Target, a *Nocardioides* sp. acyl-CoA thioesterase: MNDPDPTGRVRPGSARPASYSRVSLAEIARLPQANVHGTLHGGEILKMADSAAGVASRRHCGMTTVTRAIEGASFEVPVEVGSLVYATASVVSTGRTSIRVSVLIENEPLSTPTPGERTRVAEVVFVMVAIGEDGRPVPVPGLAEEPDQPVGESAPTS

Starting binder: MKISENMTIEELYELIYERIDELIQLPAKLGSSKITPKDMNEFDEILAKFLRIYRERDELDDEEMEREMREFLKPADRLIERFEEALRRERR

In silico complex, binder last:
């Protein structure tokens, strides 16, 4: 007895954990990107977040992705010109052809006496869709649990 | 700044950035109890439309680009006005 996939379609690959595709991008907020108040335009924050989501989703599925939608965006604090801005993108769920990616935007002011200290700026959840060469949606790998959650790493002794 | 019939593509692009800056600040000022799920869906859709305009900027001719920019600005202005009216009612 055989129960094959009627389409003969090969699965796009095994499920992958969020860590497989997680990416963090960083850049300095520059004056041309700023509004008249000297803070980074919200549109620039969105473009950076979208780029990070694009990278993470592309890593996850190995295919070109496009942003279909935003499902929740919050903006908490402005970013001053000269700050380091980080965008960390993590896959949080998958559908058949879609990949939901959460992007956390953080800022590290260059004037801070505590290097490395970051403030949460924004969080945006993107719905990305994998597309084939014809521009139509294609299946994506599922999201797996993290395979390596040893007691030592989640320790406990942190 | 108001939308006018004679704005250049560059001026419309600057206006889009201004509207995004205005829009993203308003939910925090209002607080979650004053914003409906429908308003937040519209907020998300407007942000997504901005990203589509940016991504498509090299694929559209000037007429198409201007049309897309004006189709962004109308719903953005309406949502901003709704949020600002809510804010005025709260402050009374």
């Amino acid at each position: 007895m055989n129960d094959p996939d009627p389409t003969g379609r090969v699965r796009p690959g095994s499920a992958r954990p969020a860590s497989y595709s997680r990416v963090s991008l960083a850049e300095i907020a520059r004056l041309p990107q700023a509004n008249v108040h000297g803070t980074l335009h919200g549109g620039e924050i969105l473009k950076m977040a979208d780029s990070a989501a694009g990278v993470a989703s592309r890593r996850h599925c190995g295919m070109t992705t496009v942003t279909r939608a935003i499902e929740g965006a919050s903006f908490e604090v402005p970013v001053e010109v000269g700050s380091l801005v980080y965008a960390t993108a993590s896959v949080v769920s998958t559908g058949r052809t879609s990949i939901r990616v959460s992007v956390l935007i953080e800022n590290e002011p260059l004037s801070t006496p505590t290097p490395g200290e970051r403030t949460r700026v924004a969080e945006v959840v993107f719905v990305m869709v994998a597309i084939g060469e014809d521009g139509r949606p294609v299946p994506v790998p599922g999201l797996a649990e993290e395979p390596d959650q040893p007691v030592g790493e989640s320790a406990p002794t942190s | 700044m108001k939308i006018s019939e004679n704005m250049t593509i560059e001026e419309l692009y600057e206006l889009i950035y201004e509207r995004i800056d205005e829009l993203i600040q308003l939910p925090a000022k209002l607080g979650s109890s004053k914003i409906t799920p429908k308003d937040m869906n519209e907020f998300d859709e407007i942000l997504a439309k901005f990203l589509r305009i940016y991504r498509e900027r090299d694929e559209l001719d000037d007429e198409e680009m201007e049309r897309e920019m004006r189709e962004f600005l109308k719903p953005a202005d309406r949502l901003i006005e709704r949020f600002e009216e809510a804010l005025r009612r709260e402050r009374r």

The site on the target comprises a helical stretch (Gly42, Gly43, Glu44, Leu46, Lys47, Asp50), strand residues (Thr67, Ile70 to Ala73, Phe75, Phe126) and the loop residues Asn35 and His41. The binder meets it with helices 1 and 2. All structures and binding effects described here are computed, and none is measured. Each candidate is made from and compared with the template, the best design up to that point. Mutations always refer to the binder.

## Candidate 1

p.Tyr17Leu + p.Ile20Lys + p.Asp21Ser alters helix 1. Tyr17 lies against target His41, Gly43 and Glu44 and hydrogen-bonds to Glu44 and Lys47. Ile20 covers target Gly42, and Asp21 hydrogen-bonds to Asn35, His41 and the Gly42 backbone.

The candidate is predicted to bind far worse and cannot be placed reliably. Disrupting the hydrogen-bond network is a plausible cause, though the mutations cannot be separated.

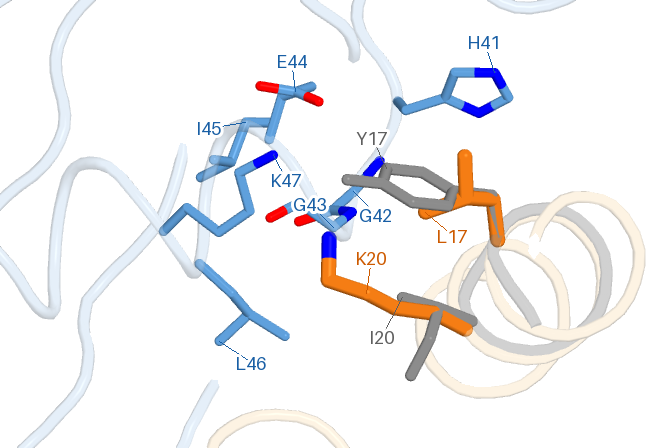
p.Tyr17Leu and p.Ile20Lys are overlaid on the template pose beside target His41 to Lys47, with old side chains gray, new ones orange and target residues blue. In every panel, a dashed line is a polar contact in that particular model; the text counts only contacts that most of the models share.

## Candidate 2

p.Arg55Ile replaces a helix 2 arginine that forms a salt bridge with target Asp50 and a hydrogen bond with Thr67.

The predicted effect is negative. Ile55 only grazes Asp50, and its short hydrocarbon chain can make neither polar interaction, which probably explains the loss.

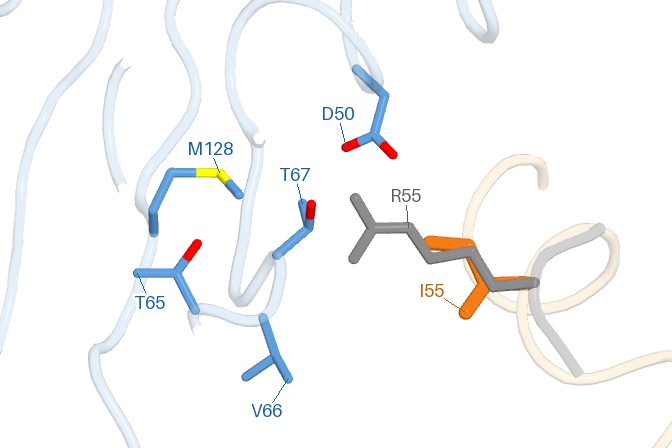
p.Arg55Ile is shown with target Asp50 and Thr67.

## Candidate 3

p.Phe50Pro replaces a helix 2 ring resting on target Gly43, Leu46 and Lys47.

A large loss is predicted. Pro50 makes no lasting contact. Binder Ile20 gains target Gly43, but Tyr17 loses it and binder Leu47 loses Leu46. Proline likely both empties the ring's space and distorts the helix.

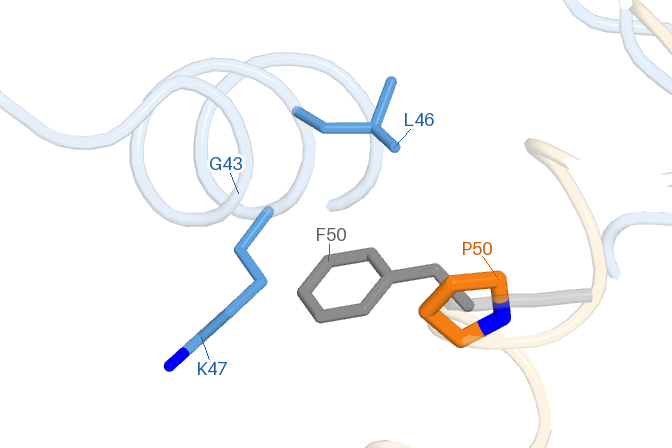
p.Phe50Pro is shown with target Gly43, Leu46 and Lys47.

## Candidate 4

p.Asp44Phe + p.Leu51Arg + p.Tyr54Glu changes helix 2. Asp44 touches target Ile70 and hydrogen-bonds to the Gly72 and Ala73 backbone. Leu51 sits among target Leu46, Lys47, Asp50 and Phe126, while Tyr54 leans on Lys47.

This combination comes out far behind in the prediction, with no dependable binding geometry. Lost backbone hydrogen bonds and a charge in a largely nonpolar pocket could both contribute.

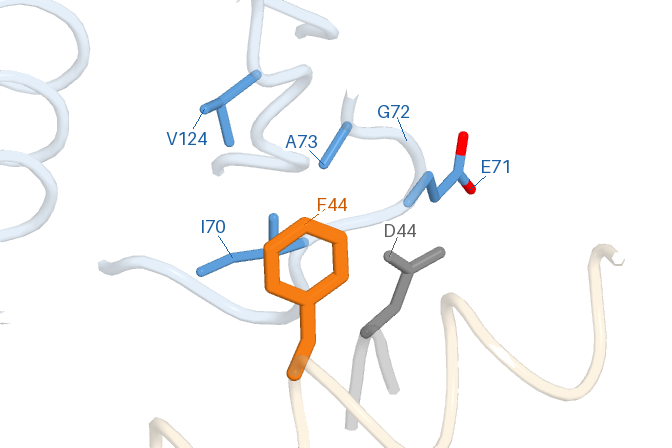
p.Asp44Phe is shown with target Ile70 to Ala73.

## Candidate 5

p.Tyr17Arg + p.Phe43Tyr + p.Tyr54Trp exchanges three aromatic residues. Tyr17 bonds to target Glu44 and Lys47, Phe43 (helix 2) contacts Ala73 and Phe75, and Tyr54 contacts Lys47.

The set is computed to be strongly unfavorable, and its placement is uncertain. Arginine may be repelled by target Lys47, but no contacts are available to confirm this.

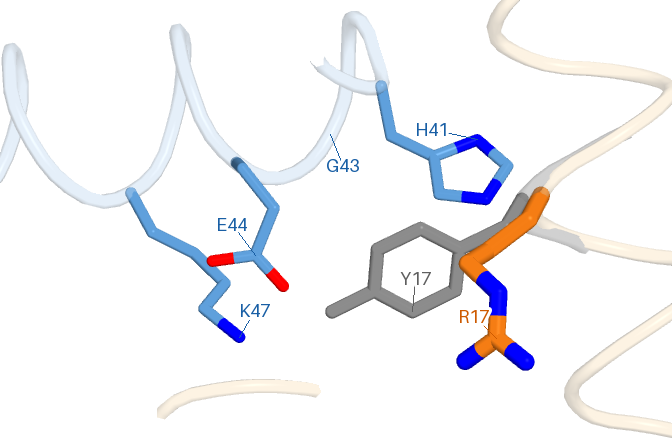
p.Tyr17Arg is overlaid on the template pose near target His41, Glu44 and Lys47.

## Candidate 6

p.Tyr17Trp + p.Phe50Met + p.Leu51Tyr affects three residues that contact the target helix, each of them touching Lys47.

Predicted binding is far worse, and no trustworthy pose emerges. The larger side chains at 17 and 51 may crowd the helix, while methionine lacks the flat face of Phe50.

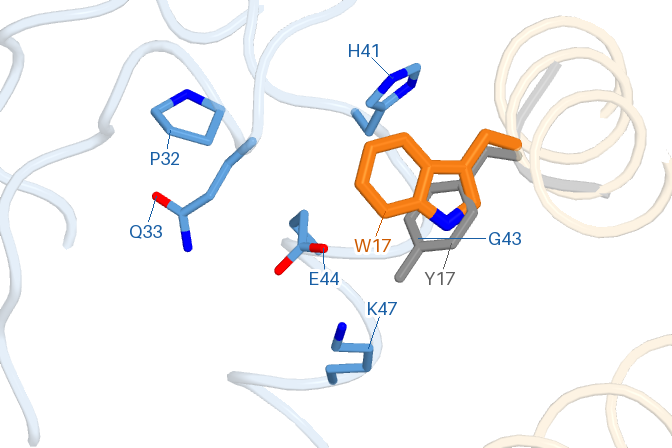
p.Tyr17Trp is overlaid on the template pose near target His41, Glu44 and Lys47.

## Candidate 7

p.Asp44Asn turns the carboxylate that bonds to the target's Gly72 and Ala73 backbone into an amide.

The candidate is predicted to bind better and becomes the template. Asn44 touches target Ile70 and Glu71 and hydrogen-bonds to the Glu71 backbone, while binder Leu47 loses contact with Phe75. A neutral amide probably suits this strand because it can donate as well as accept hydrogen bonds and brings no negative charge near Glu71.

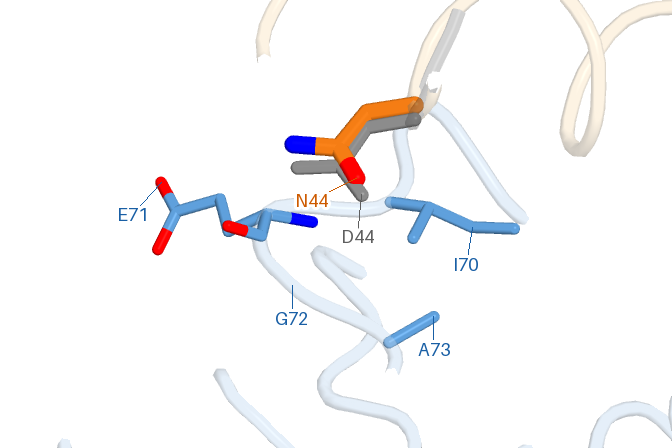
p.Asp44Asn is shown with target Ile70 to Ala73.

## Candidate 8

p.Phe43Trp + p.Asn44Gln + p.Leu51Ile modifies helix 2. In this template, Phe43 touches target Ala73, Asn44 bonds to the Glu71 backbone, and Leu51 contacts Leu46, Lys47, Asp50 and Phe126.

The result is a predicted loss. Trp43 adds target Phe75, while Gln44 leaves Ile70 and shifts its bond to Gly72. Ile51 trades Lys47 and Phe126 for Thr67. Length and branching may matter at 44 and 51, although neither mutation is isolated.

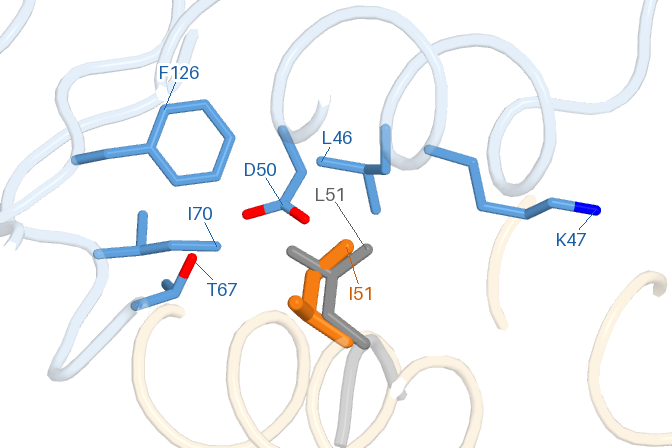
p.Leu51Ile is shown with target Leu46, Lys47, Asp50, Thr67 and Phe126.

## Candidate 9

p.Tyr17Glu + p.Leu47Phe + p.Ala48Leu replaces the tyrosine bonded to target Glu44 and Lys47, along with helix 2 residues touching Leu46 and Ile70, respectively.

The predicted effect is strongly negative. Glu17 forms a salt bridge with target Lys47 but lies close to the like-charged Glu44. Phe47 adds Ile70 and Phe126, and Leu48 moves to Thr67 and Arg68. Binder Asn44 loses Glu71 and Phe43 loses Ala73, suggesting that added bulk displaces helix 2, with charge repulsion a possible further cost.

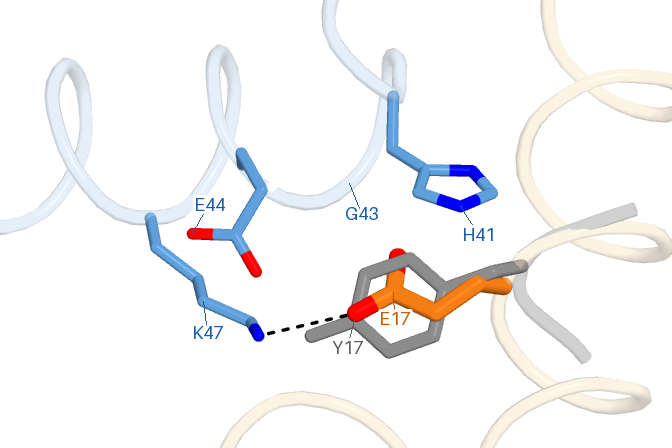
p.Tyr17Glu is shown with target His41, Glu44 and Lys47.

## Candidate 10

p.Ile24Gln + p.Ala28Leu + p.Leu47Tyr spans both helices. In helix 1, Ile24 contacts target Phe75 and Ala28 just brushes it. Leu47 contacts target Leu46.

The prediction puts this candidate far behind. Gln24 adds a bond to the target's Gly42 backbone, Leu28 remains peripheral, and Tyr47 reaches Ala73 and Phe75. Binder Phe43 loses Ala73, and Asn44 shifts its packing from Glu71 to Gly72. A ring at 47 may again disturb its neighbors, though the other mutations could contribute.

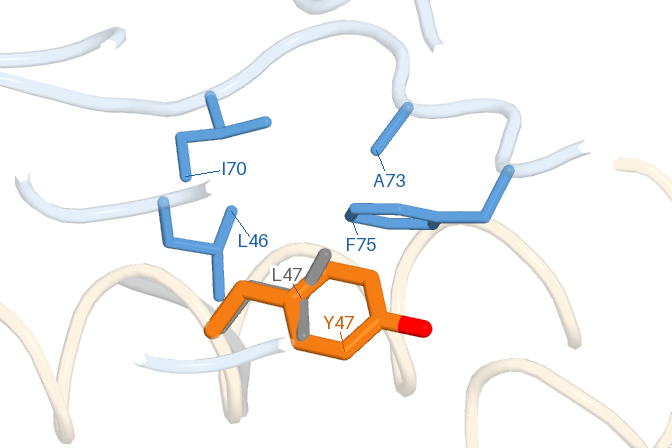
p.Leu47Tyr is shown with target Leu46, Ala73 and Phe75.

## Candidate 11

p.Tyr54Trp enlarges the ring lying against target Lys47.

Predicted binding is essentially unchanged, and the template stays. Trp54 keeps the contact, so either ring seems able to cover the lysine chain. This points to the other two mutations as the likelier problem in candidate 5.

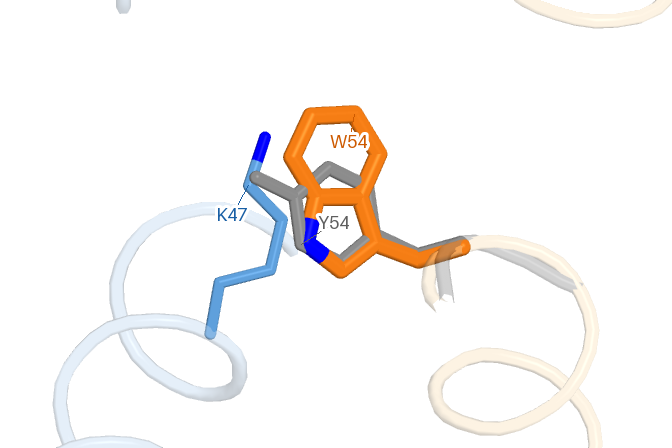
p.Tyr54Trp is shown with target Lys47.

## Candidate 12

p.Arg55Lys exchanges the basic residue paired with target Asp50.

The mutation is computed to be neutral and is not adopted here. Lys55 keeps the salt bridge and adds a hydrogen bond to target Thr67. Together with candidate 2, this suggests that positive charge matters more than which residue supplies it.

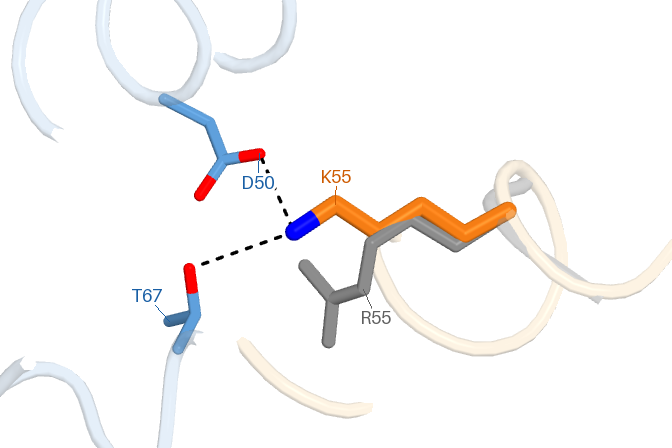
p.Arg55Lys is shown with target Asp50 and Thr67.

## Candidate 13

p.Ile20Trp + p.Ala28Trp + p.Phe43Ile changes residues that, respectively, cover target Gly42, skim Phe75 and touch Ala73.

The candidate is predicted to bind much worse, with its position on the target unresolved. Tryptophan may not fit so near the Gly42 backbone, but the cause cannot be assigned.

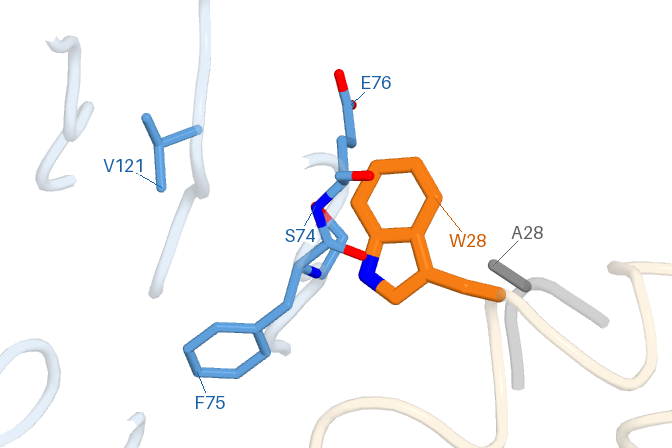
p.Ala28Trp is overlaid on the template pose near target Ser74, Phe75 and Glu76.

## Candidate 14

p.Phe50Tyr adds a hydroxyl to the ring against target Gly43, Leu46 and Lys47.

This is computed to be unfavorable, although Tyr50 keeps those contacts and gains a hydrogen bond to the Gly43 backbone. The contacts do not explain the loss, but burying the hydroxyl may cost more than the bond returns.

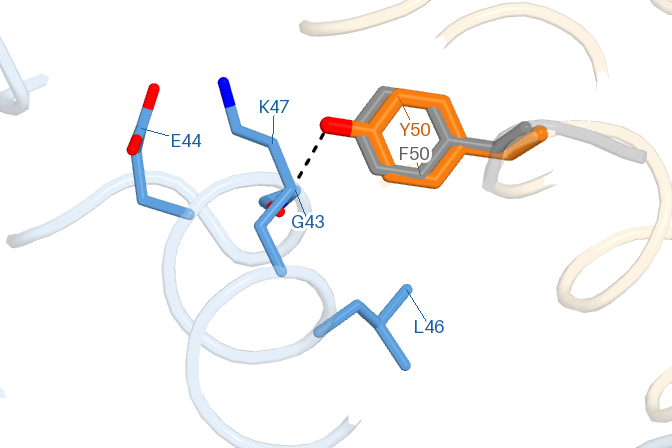
p.Phe50Tyr is shown with target Gly43, Leu46 and Lys47.

## Candidate 15

p.Met1Ser + p.Arg55Lys + p.Pro75Ala involves the partner of target Asp50 and two residues without persistent target contacts, Met1 in the terminal loop and Pro75 in helix 3.

The candidate comes out ahead in the prediction, and all three mutations enter the template. Lys55 bonds to target Asp50 and Thr67, while Ser1 and Ala75 remain off the interface. Since p.Arg55Lys alone is predicted to be neutral, contacts do not account for the gain. Removing a proline may steady helix 3, but this is not tested separately.

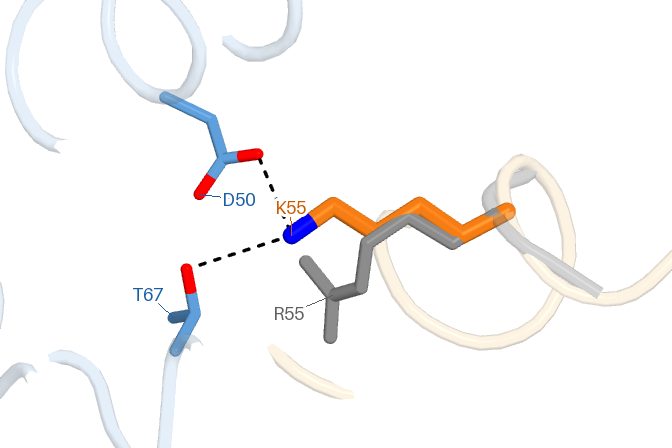
p.Arg55Lys is shown with target Asp50 and Thr67.

## Candidate 16

p.Arg57Lys replaces a helix 2 residue that has no regular contact with the target.

The prediction shows no appreciable change, and the template is retained. Lys57 also stays clear of the target and preserves the charge, which likely explains the tolerance.

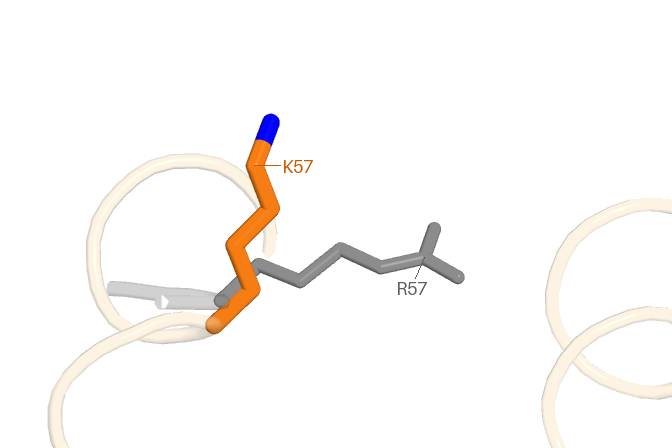
p.Arg57Lys is shown, with no target residue near enough to be drawn.

## Candidate 17

p.Ile24Val shortens the helix 1 side chain against target Phe75.

The predicted effect is negligible, so Ile24 stays. Val24 still reaches Phe75, suggesting that the extra carbon contributes little.

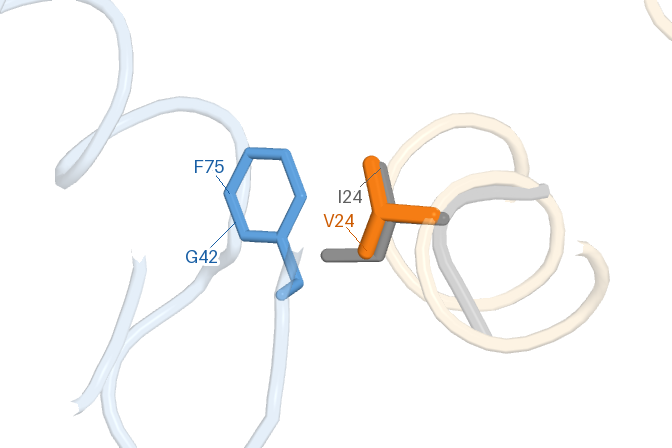
p.Ile24Val is shown with target Gly42 and Phe75.

## Final design and site preferences

The best design is candidate 15, carrying p.Met1Ser + p.Asp44Asn + p.Arg55Lys + p.Pro75Ala. It is predicted to bind far better than the starting binder, with a confidently modelled interface.

Final sequence: SKISENMTIEELYELIYERIDELIQLPAKLGSSKITPKDMNEFNEILAKFLRIYKERDELDDEEMEREMREFLKAADRLIERFEEALRRERR

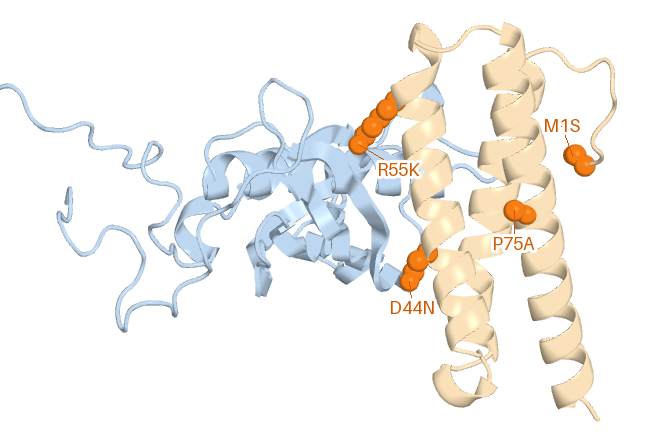
The final complex is shown with the target pale blue, the binder pale orange and side chains that differ from the start as orange spheres.

Against the target helix, the predictions favor a nonpolar core of binder Phe50, Leu47 and Leu51, with an aromatic residue at 54 over target Lys47. Beside it, they favor the neutral amide of Asn44 against the strand at target Glu71, and lysine or arginine at 55 opposite target Asp50.

Binder Tyr17 and Asp21 supply the hydrogen bonds around target His41, Gly42, Glu44 and Lys47. Ile20, Phe43, Ala48 and isoleucine or valine at 24 complete the packing. Apart from 24, these positions are varied only in combinations, so their individual requirements are less certain.

The predictions disfavor proline or tyrosine at 50 and isoleucine at 55. Combinations that replace Tyr17 or put a ring at 47 also fare badly, and an added contact or hydrogen bond does not by itself bring a predicted gain.